Editing a nanobody against a Maleae TIR domain

A loop phenylalanine is the landmark of this site on a TIR domain-containing protein from Maleae. The binder is a nanobody, numbered sequentially along its chain, as is the target. All structures and changes in binding described here are computed, not measured.

Target: MYTPCSKYDVFLSFRGETRKGITDHLYCTLKDNKFNVFLDEDELTRGDAITEKLKQAIEGSRLAAIMFSKGYAESRWCLEELVEIMECRRTLGQLVFPIFYDVDPSDVRHQTGSFATAFKNHKQKFNEGVVRSWRNALNTAAGLSGEDFRVTDG

Starting nanobody: QVQLQESGGGLVQAGGSLRLSCAASGSISSFNFMGWYRQAPGKQRELLASIFSGGNTLYADSVKDRFTISRDNAKNTVYLQINSLKPEDTAVYYCNSFKFSRGPPAGNYWGQGTQVTVSS

Modelled complex:
């Protein structure tokens, strides 16, 4: 399967809580192995909307790697980004690689545990259609083949 | 420590094919990534094909129609099938793997390389 006109090998989706730790470590490792990697540190200053540059980076990536952490779903930005990633998977055949960093894949799939708390808040702030799109994206992503980092993973 | 050993290189005529093998001293199912690179004299090492622990594969645009990466977890071996070879494919081919850990350093391992020479 081929993606047309790719600018990046890997797009990294993550919550800021992991930026200085595991996500930075992954980024440096991929760069050292000659992957062309997108990691947009400036998006935190733009508020809640996906910028055109971010959308283009997602569309122009061969693979999207998603660092699911306990706080991932707390961020509307992360959830909007995930929706765009899953749409690109559906329409462009983009590969998606979930990484479950100290979270149970079933909690991501069903929005339980720490994900339940995030969605309790979201249901109070956002309309049902938006919340459903976020839940569907998480459910679909959690069912894909990926990497499960547990506390005992060395 | 994990050791990687490439094999299957050699001299081949243009239009021919080779199957490169990368045997690992440990279980390859524990690696996040395995990939094939090549380096021609005077050029930078380039990534050709990747296979992630989940089975997803990526290819460089220059080789995506001609090269295929695969793995056999039971044999701890990753393969690169290289078809429709051209003189410009002449290079040393390297296998790489890494096991990403929760903190630095990542386990990052390289083989010694196998020479592929394509005659016109």
């Amino acid at each position: 399967m081929y993606t047309p006109c790719s600018k990046y090998d890997v797009f990294l989706s993550f919550r800021g809580e992991t930026r200085k730790g595991i996500t930075d470590h992954l980024y440096c490792t991929l760069k050292d192995n000659k992957f062309n990697v997108f990691l947009d540190e400036d998006e935190l200053t733009r508020g809640d909307a996906i910028t055109e540059k971010l959308k283009q980076a997602i569309e122009g990536s061969r693979l999207a790697a998603i660092m699911f952490s306990k706080g991932y779903a707390e961020s509307r930005w992360c959830l909007e980004e995930l929706v765009e990633i899953m749409e690109c998977r559906r329409t462009l055949g983009q590969l998606v690689f979930p990484i479950f960093y100290d979270v149970d894949p079933s909690d991501v799939r069903h929005q339980t545990g720490s994900f339940a708390t995030a969605f309790k808040n979201h249901k109070q702030k956002f309309n049902e259609g938006v919340v459903r799109s976020w839940r569907n994206a998480l459910n679909t992503a959690a069912g894909l083949s990926g990497e499960d980092f547990r506390v005992t993973d060395g | 420590q994990v050791q990687l050993q490439e094999s299957g290189g050699g001299l081949v005529q243009a239009g021919g094919s080779l199957r490169l093998s990368c045997a690992a001293s440990g279980s390859i199912s524990s690696f996040n990534f395995m990939g094939w690179y090549r380096q021609a004299p005077g050029k930078q090492r380039e990534l050709l094909a990747s296979i992630f622990s989940g089975g997803n594969t990526l290819y460089a645009d220059s080789v995506k129609d001609r090269f295929t990466i695969s793995r056999d977890n039971a044999k701890n071996t990753v393969y690169l099938q290289i078809n429709s070879l051209k003189p410009e494919d002449t290079a040393v081919y390297y296998c790489n793997s890494f096991k990403f850990s929760r903190g630095p350093p990542a386990g990052n391992y390289w083989g010694q390389g196998t020479q592929v020479t394509v005659s016109s």

That landmark, target Phe35, meets binder Phe33, Leu47, Ser50 and Phe52. CDR3 lies along the target helix bearing His25 and Thr29, while CDR1 and CDR2 both hydrogen-bond to target Glu147. Each candidate is compared with the baseline, the best design so far.

1. Pro105→Ser replaces a CDR3 proline that grazes target His25. The change seems to hurt predicted binding badly. No reliable complex emerges, which so slight a contact cannot explain; perhaps proline holds the loop's shape.

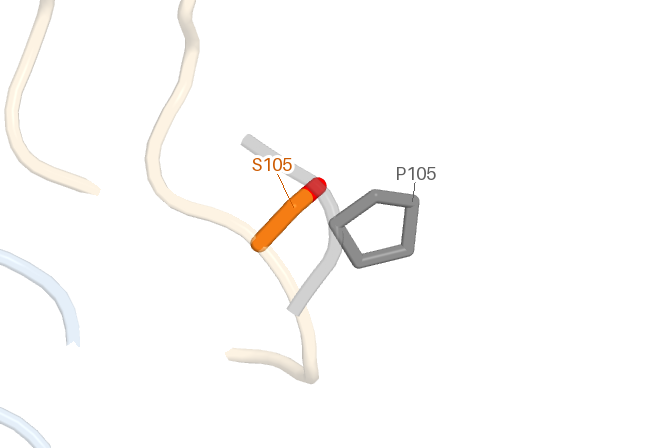
Pro105→Ser, with the old side chain gray and the new orange; target residues are blue in close-ups, but none is near enough here. The close-ups each come from a single predicted structure, whose polar contacts are dashed; the text counts only contacts that most of the models share.

2. Asn56→Arg alters a CDR2 residue lightly touching target Leu63, Leu95, Val96, Phe97 and Ser145. In summary, the prediction is a large setback. The binder finds no convincing position, plausibly because a long, charged side chain suits this mostly nonpolar patch poorly.

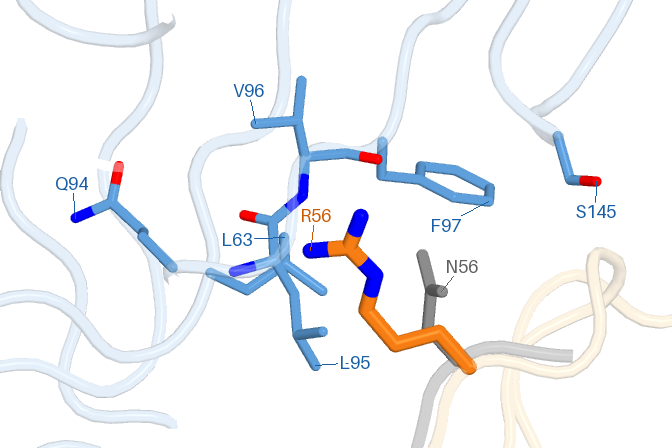
Asn56→Arg, laid onto the earlier pose, near target Leu63, Leu95, Val96 and Phe97.

3. Arg102→Trp removes a CDR3 arginine that lies against target Tyr101 and forms a salt bridge with target Asp102. Evaluated computationally, it hurts binding severely. The docking becomes uncertain, and the likely cost is the charge pair, which tryptophan cannot make.

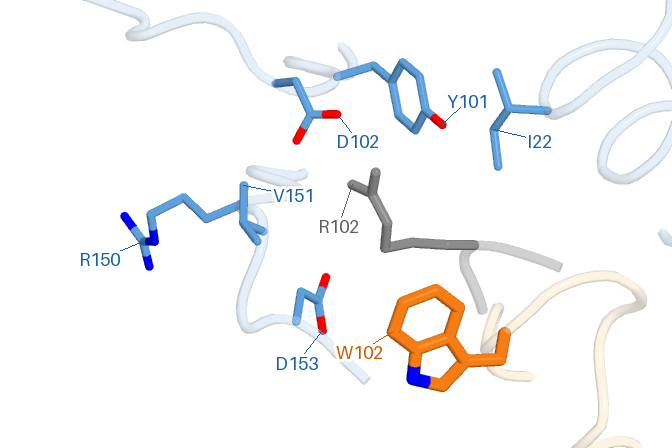
Arg102→Trp, laid onto the earlier pose, near target Tyr101 and Asp102.

4. Phe52→Arg exchanges the CDR2 ring resting on target Phe35 and Leu63. Think of it as a major downgrade to predicted binding. No dependable pose remains, probably because a charge now sits between hydrophobic side chains.

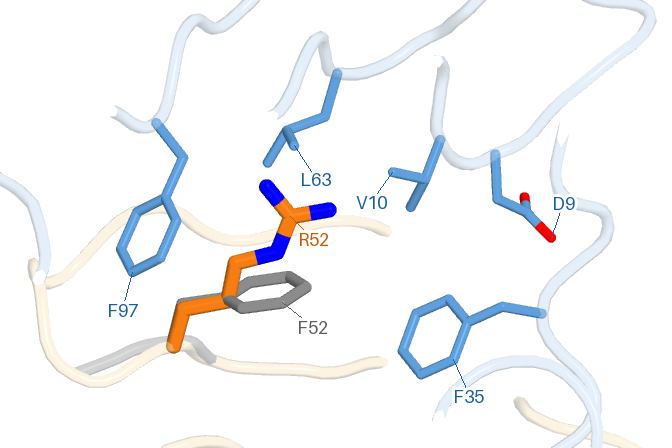
Phe52→Arg, laid onto the earlier pose, near target Phe35, Leu63 and Phe97.

5. Phe52→Tyr, Ser101→Val and Arg102→Gly alter that same ring, a serine brushing target Ile22, and the salt-bridging arginine. Predicted affinity worsens greatly. The complex cannot be placed with confidence. Losing the arginine again is a reasonable suspect, but the edits are not separated.

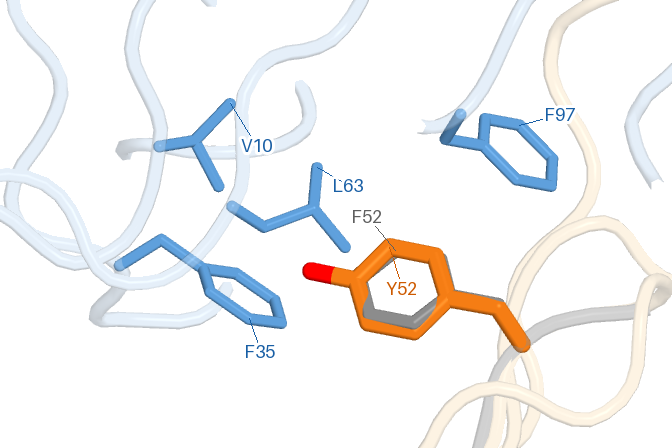
Phe52→Tyr, laid onto the earlier pose, near target Phe35, Leu63 and Phe97.

6. Leu58→Asp, Asn96→Asp and Ala106→Gln come together. The leucine contacts target Arg62 and Leu63, the asparagine hydrogen-bonds to target Asn33, and the alanine has no steady partner. The modelled binder is far inferior to the baseline. It has no settled pose; the new carboxylates may be costly to bury, though no single edit can be blamed.

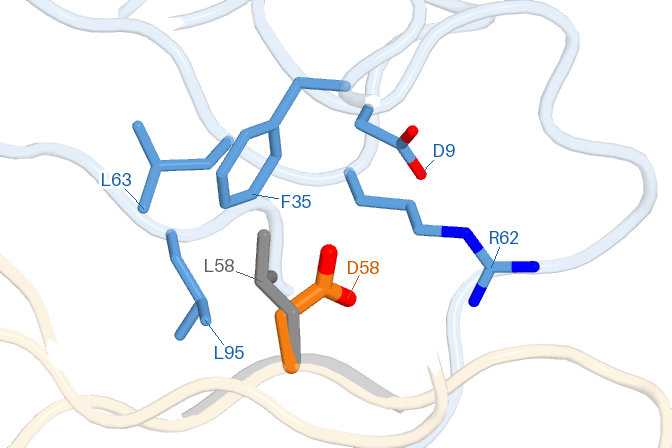
Leu58→Asp, laid onto the earlier pose, near target Phe35, Arg62 and Leu63.

7. Thr57→Ile changes a CDR2 residue that only skims target Leu95. This seems to help predicted binding, and the edit enters the baseline. Isoleucine touches Leu95 just as lightly, but neighboring binder Asn56 now settles against target Leu63, suggesting an indirect effect on the loop.

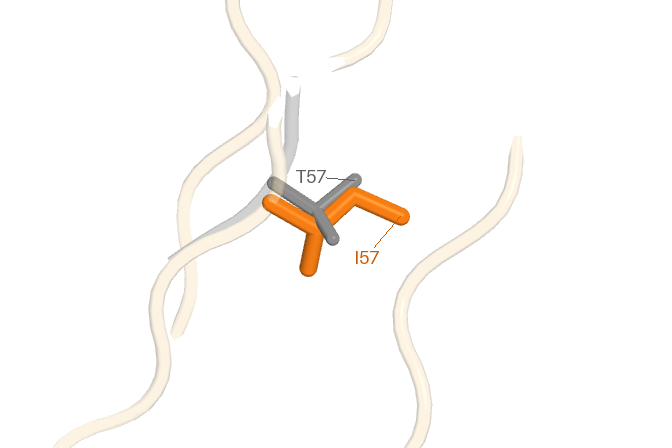
Thr57→Ile, with no target residue close enough to be drawn.

8. Asn32→Ser shortens the CDR1 residue that hydrogen-bonds to target Glu147. The computed verdict is an improvement, and it is carried forward. Serine keeps the bond, while binder Lys99 gains a salt bridge to Glu147. Binder Phe52 reaches target Leu30, and binder Phe100 trades target Ile22 for Phe97. The smaller side chain may allow closer seating.

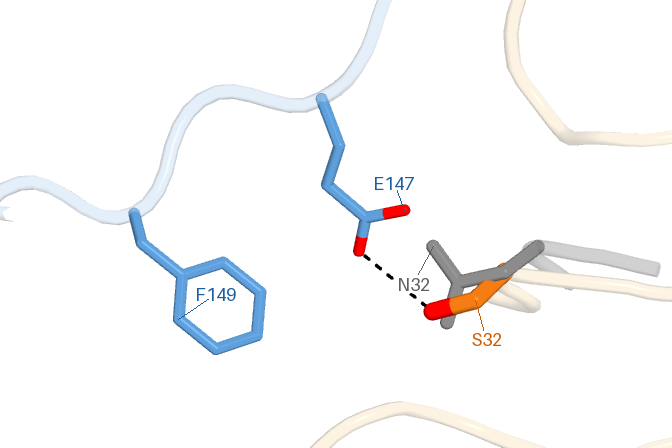
Asn32→Ser beside target Glu147 and Phe149.

9. Ser32→Tyr puts a ring in place of that serine bonded to target Glu147. In the calculation it hurts binding, so serine stays. Tyrosine leans on Glu147 and hydrogen-bonds to target Thr152 instead, and the neighboring contact changes of candidate 8 are reversed. This fits a preference for a small donor here.

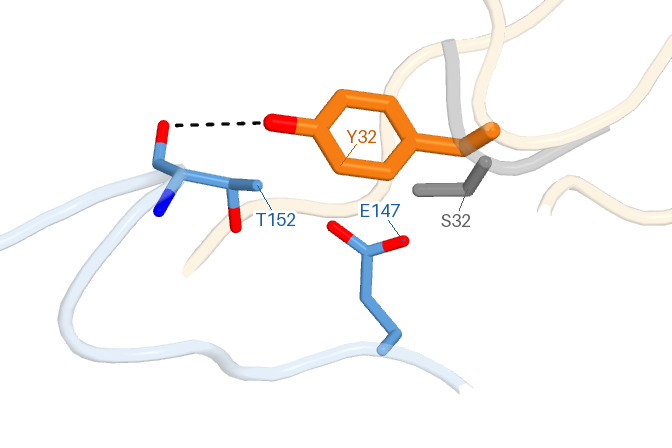
Ser32→Tyr beside target Glu147 and Thr152.

10. Gly54→Ile, Asn96→Tyr and Phe100→Ile change a CDR2 glycine skimming target Phe97, Ser145 and Gly146, the partner of target Asn33, and a ring contacting target Leu26, Phe97 and Phe149. Count this as a steep predicted downgrade. No trustworthy pose results; crowding, a lost hydrogen bond or poorer hydrophobic filling could each contribute.

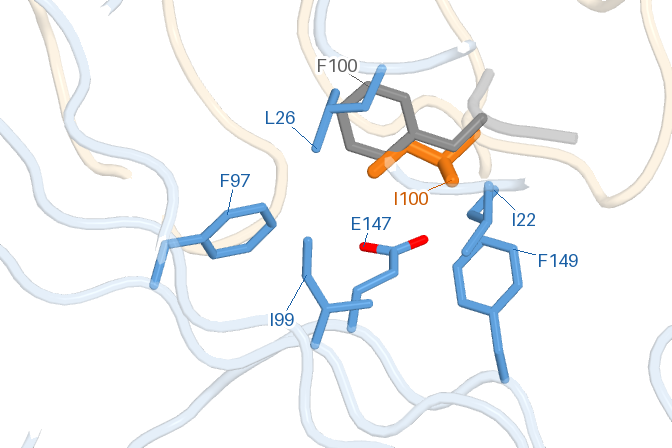
Phe100→Ile among target Ile22, Leu26, Phe97 and Phe149.

11. Gly54→Leu, Asn96→Ser and Ser101→Leu revisit that glycine and asparagine, plus a serine grazing target Ile22, His25 and Phe149. Predicted affinity falls sharply. Leu54 presses on target Phe97, Ser145 and Gly146, and Leu101 on Ile22 and Phe149, but Ser96 scarcely reaches Asn33. Binder Asn56 loses its hydrogen bond to the target Val96 backbone, and the Lys99 bridge and Phe52 contact with Leu30 disappear. Added packing apparently cannot repay these losses.

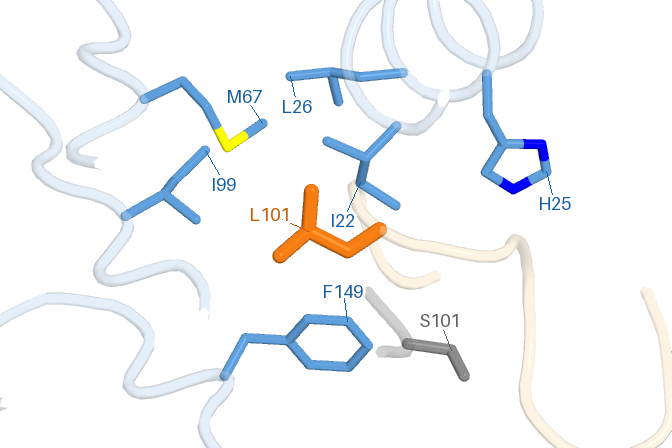
Ser101→Leu, with the old binder laid onto the new pose, near target Ile22, His25 and Phe149.

12. Ser53→Lys replaces CDR2's hydrogen-bond donor to target Glu147. The modelled binder is about on par with the baseline, which stands. Lysine bridges to Glu147 and contacts target Phe97, but binder Lys99 loses its own bridge and Phe52 leaves target Leu30. One charge pair seems simply to replace another.

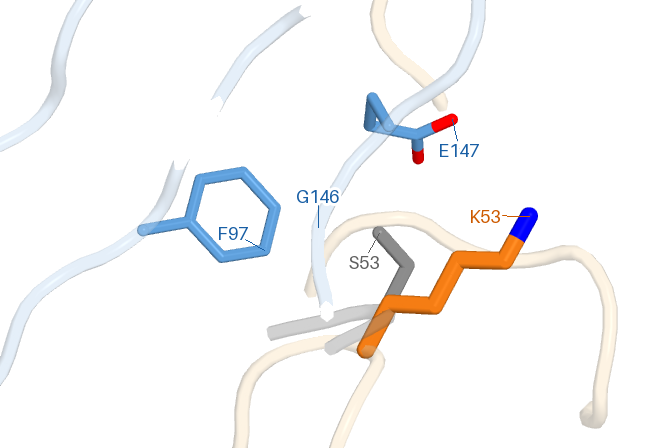
Ser53→Lys beside target Phe97, Gly146 and Glu147.

13. Gly54→Tyr, alone, enlarges the glycine near target Phe97, Ser145 and Gly146. The change appears to hurt predicted binding greatly. Tyrosine lies against Ser145 and Gly146, hydrogen-bonding to the latter's backbone, and the CDR3 prolines gain helix contacts. However, binder Phe52 leaves target Leu30 and Phe97, and Asn56 leaves target Leu63. Bulk here probably levers CDR2 away, consistent with the other candidates enlarging this position.

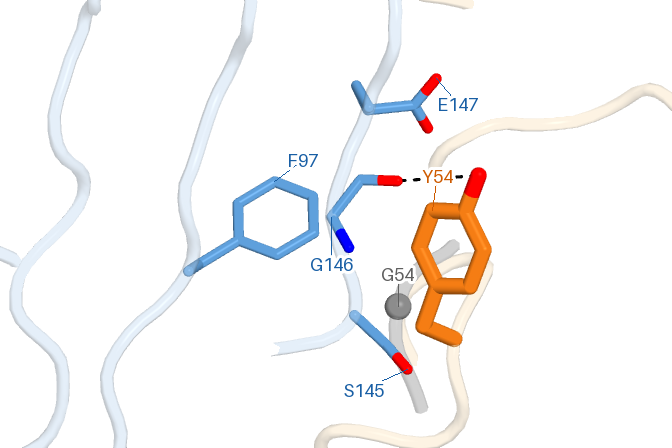
Gly54→Tyr beside target Phe97, Ser145 and Gly146.

14. Asn56→Thr changes a residue now nestled against target Leu63 and Leu95 and hydrogen-bonded to the Val96 backbone. The predicted result is a setback. Threonine retains only Leu95, and binder Phe52 loses target Leu30. With arginine also disfavored, asparagine's length and amide seem well matched to this strand.

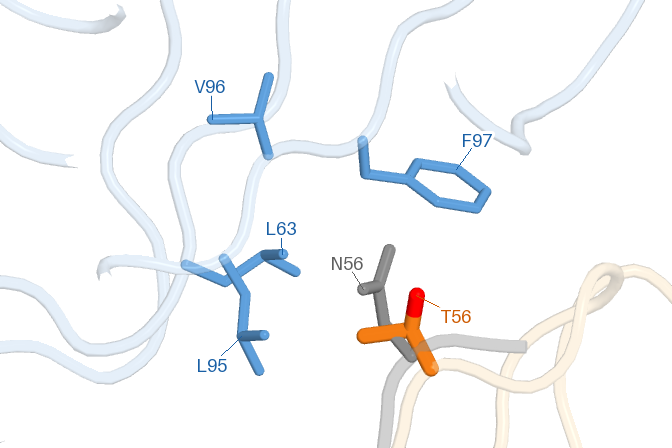
Asn56→Thr beside target Leu63, Leu95 and Val96.

15. Gly54→Leu, Asn56→Met and Phe98→His alter the same CDR2 glycine and asparagine, along with a CDR3 ring lying on target Thr29 and Asn33. Together they severely hurt computed binding. The pose is unresolved. Both CDR2 positions have already proved sensitive, so the histidine cannot be judged.

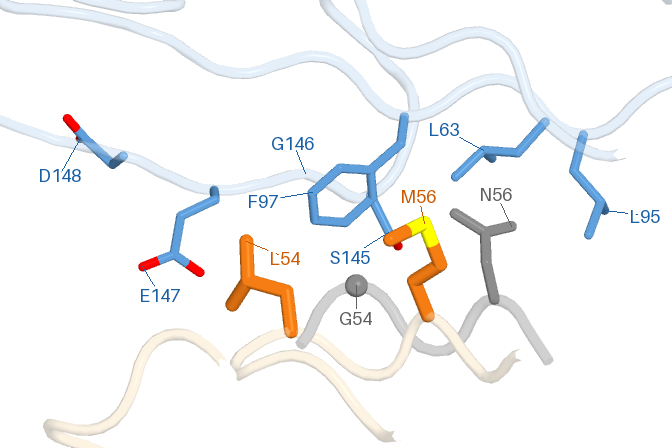
Asn56→Met and Gly54→Leu near target Leu63, Leu95, Phe97 and Gly146.

16. Phe33→Ile, Ser101→Thr and Gly103→Ser change a CDR1 ring on target Phe35, the serine grazing target Ile22, His25 and Phe149, and a glycine whose backbone hydrogen-bonds to His25. Think of the set as a predicted upgrade; all enter the baseline. Ile33 keeps Phe35, Ser103 keeps the backbone bond, and Thr101 engages His25 through both backbone and side chain. Binder Phe98 gains target Leu30 and Phe35, and Phe100 gains Thr29, although the Phe52–Leu30 and Phe100–Phe97 contacts lapse. CDR3 may grip the helix better, but no edit can claim sole credit.

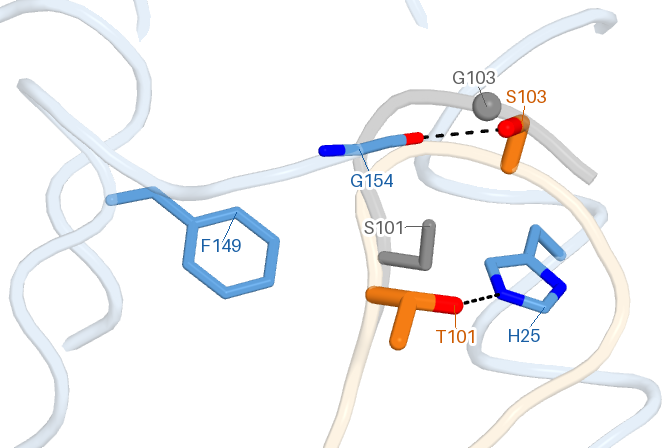
Ser101→Thr and Gly103→Ser near target His25 and Phe149.

17. Asn96→Tyr, Phe98→Pro and Lys99→Ala replace the hydrogen-bond partner of target Asn33, the ring spanning target Thr29, Leu30, Asn33 and Phe35, and a lysine now without a steady contact. Predicted affinity drops a long way, and the baseline stands. Tyr96 merely rests on Asn33, Pro98 reaches only Thr29 and Asn33, and binder Ile33 loses Phe35. The Ala99 backbone bonds to target His25 and other CDR3 contacts appear, but they apparently cannot offset the weakened hydrophobic center.

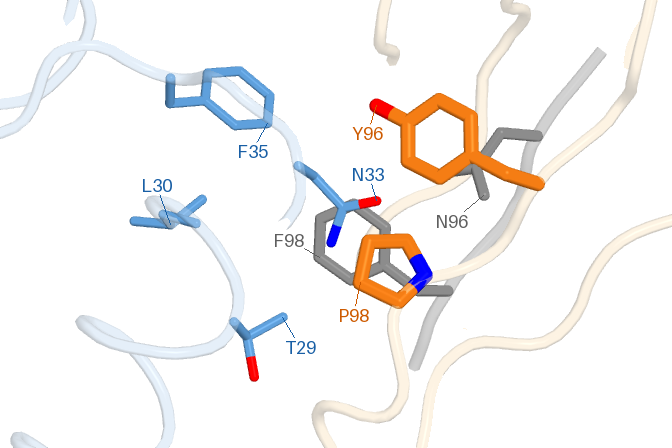
Phe98→Pro and Asn96→Tyr near target Thr29, Leu30, Asn33 and Phe35.

The best design is candidate 16, carrying Asn32→Ser, Phe33→Ile, Thr57→Ile, Ser101→Thr and Gly103→Ser. It is predicted to bind far better than the start, with a confidently modelled interface.

Final nanobody: QVQLQESGGGLVQAGGSLRLSCAASGSISSFSIMGWYRQAPGKQRELLASIFSGGNILYADSVKDRFTISRDNAKNTVYLQINSLKPEDTAVYYCNSFKFTRSPPAGNYWGQGTQVTVSS

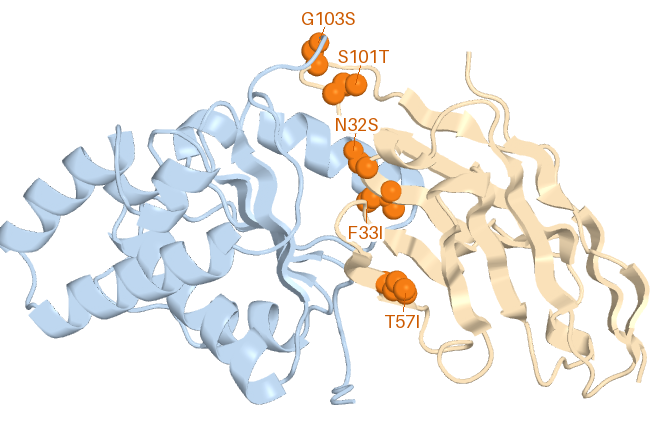
The final complex, target pale blue and binder pale orange, with side chains that differ from the start as orange spheres.

The predictions favor a hydrophobic center: binder Phe52, Phe98, Ile33, Leu47 and Leu58 around target Phe35, with binder Phe100 against target Leu26, Leu30 and Phe149. Of these, only position 52 was edited alone, so support for the others rests on contacts and combined edits.

Around that center they favor compact polar residues: binder Ser32 and Ser53 for target Glu147, Asn96 for target Asn33, Thr101 and the position 103 backbone for target His25, and Asn56 beside target Leu63 and Leu95. Binder Arg102 supplies the positive charge for target Asp102, and Asp61 pairs with target Arg62. Isoleucine at binder position 57 and proline at 105 are also preferred, perhaps for loop shape.

The predictions disfavor arginine at binder positions 52 and 56, bulk at 32 and 54, and giving up the salt bridge at 102. Here, a larger side chain's new contacts tend not to pay when its neighbors lose theirs.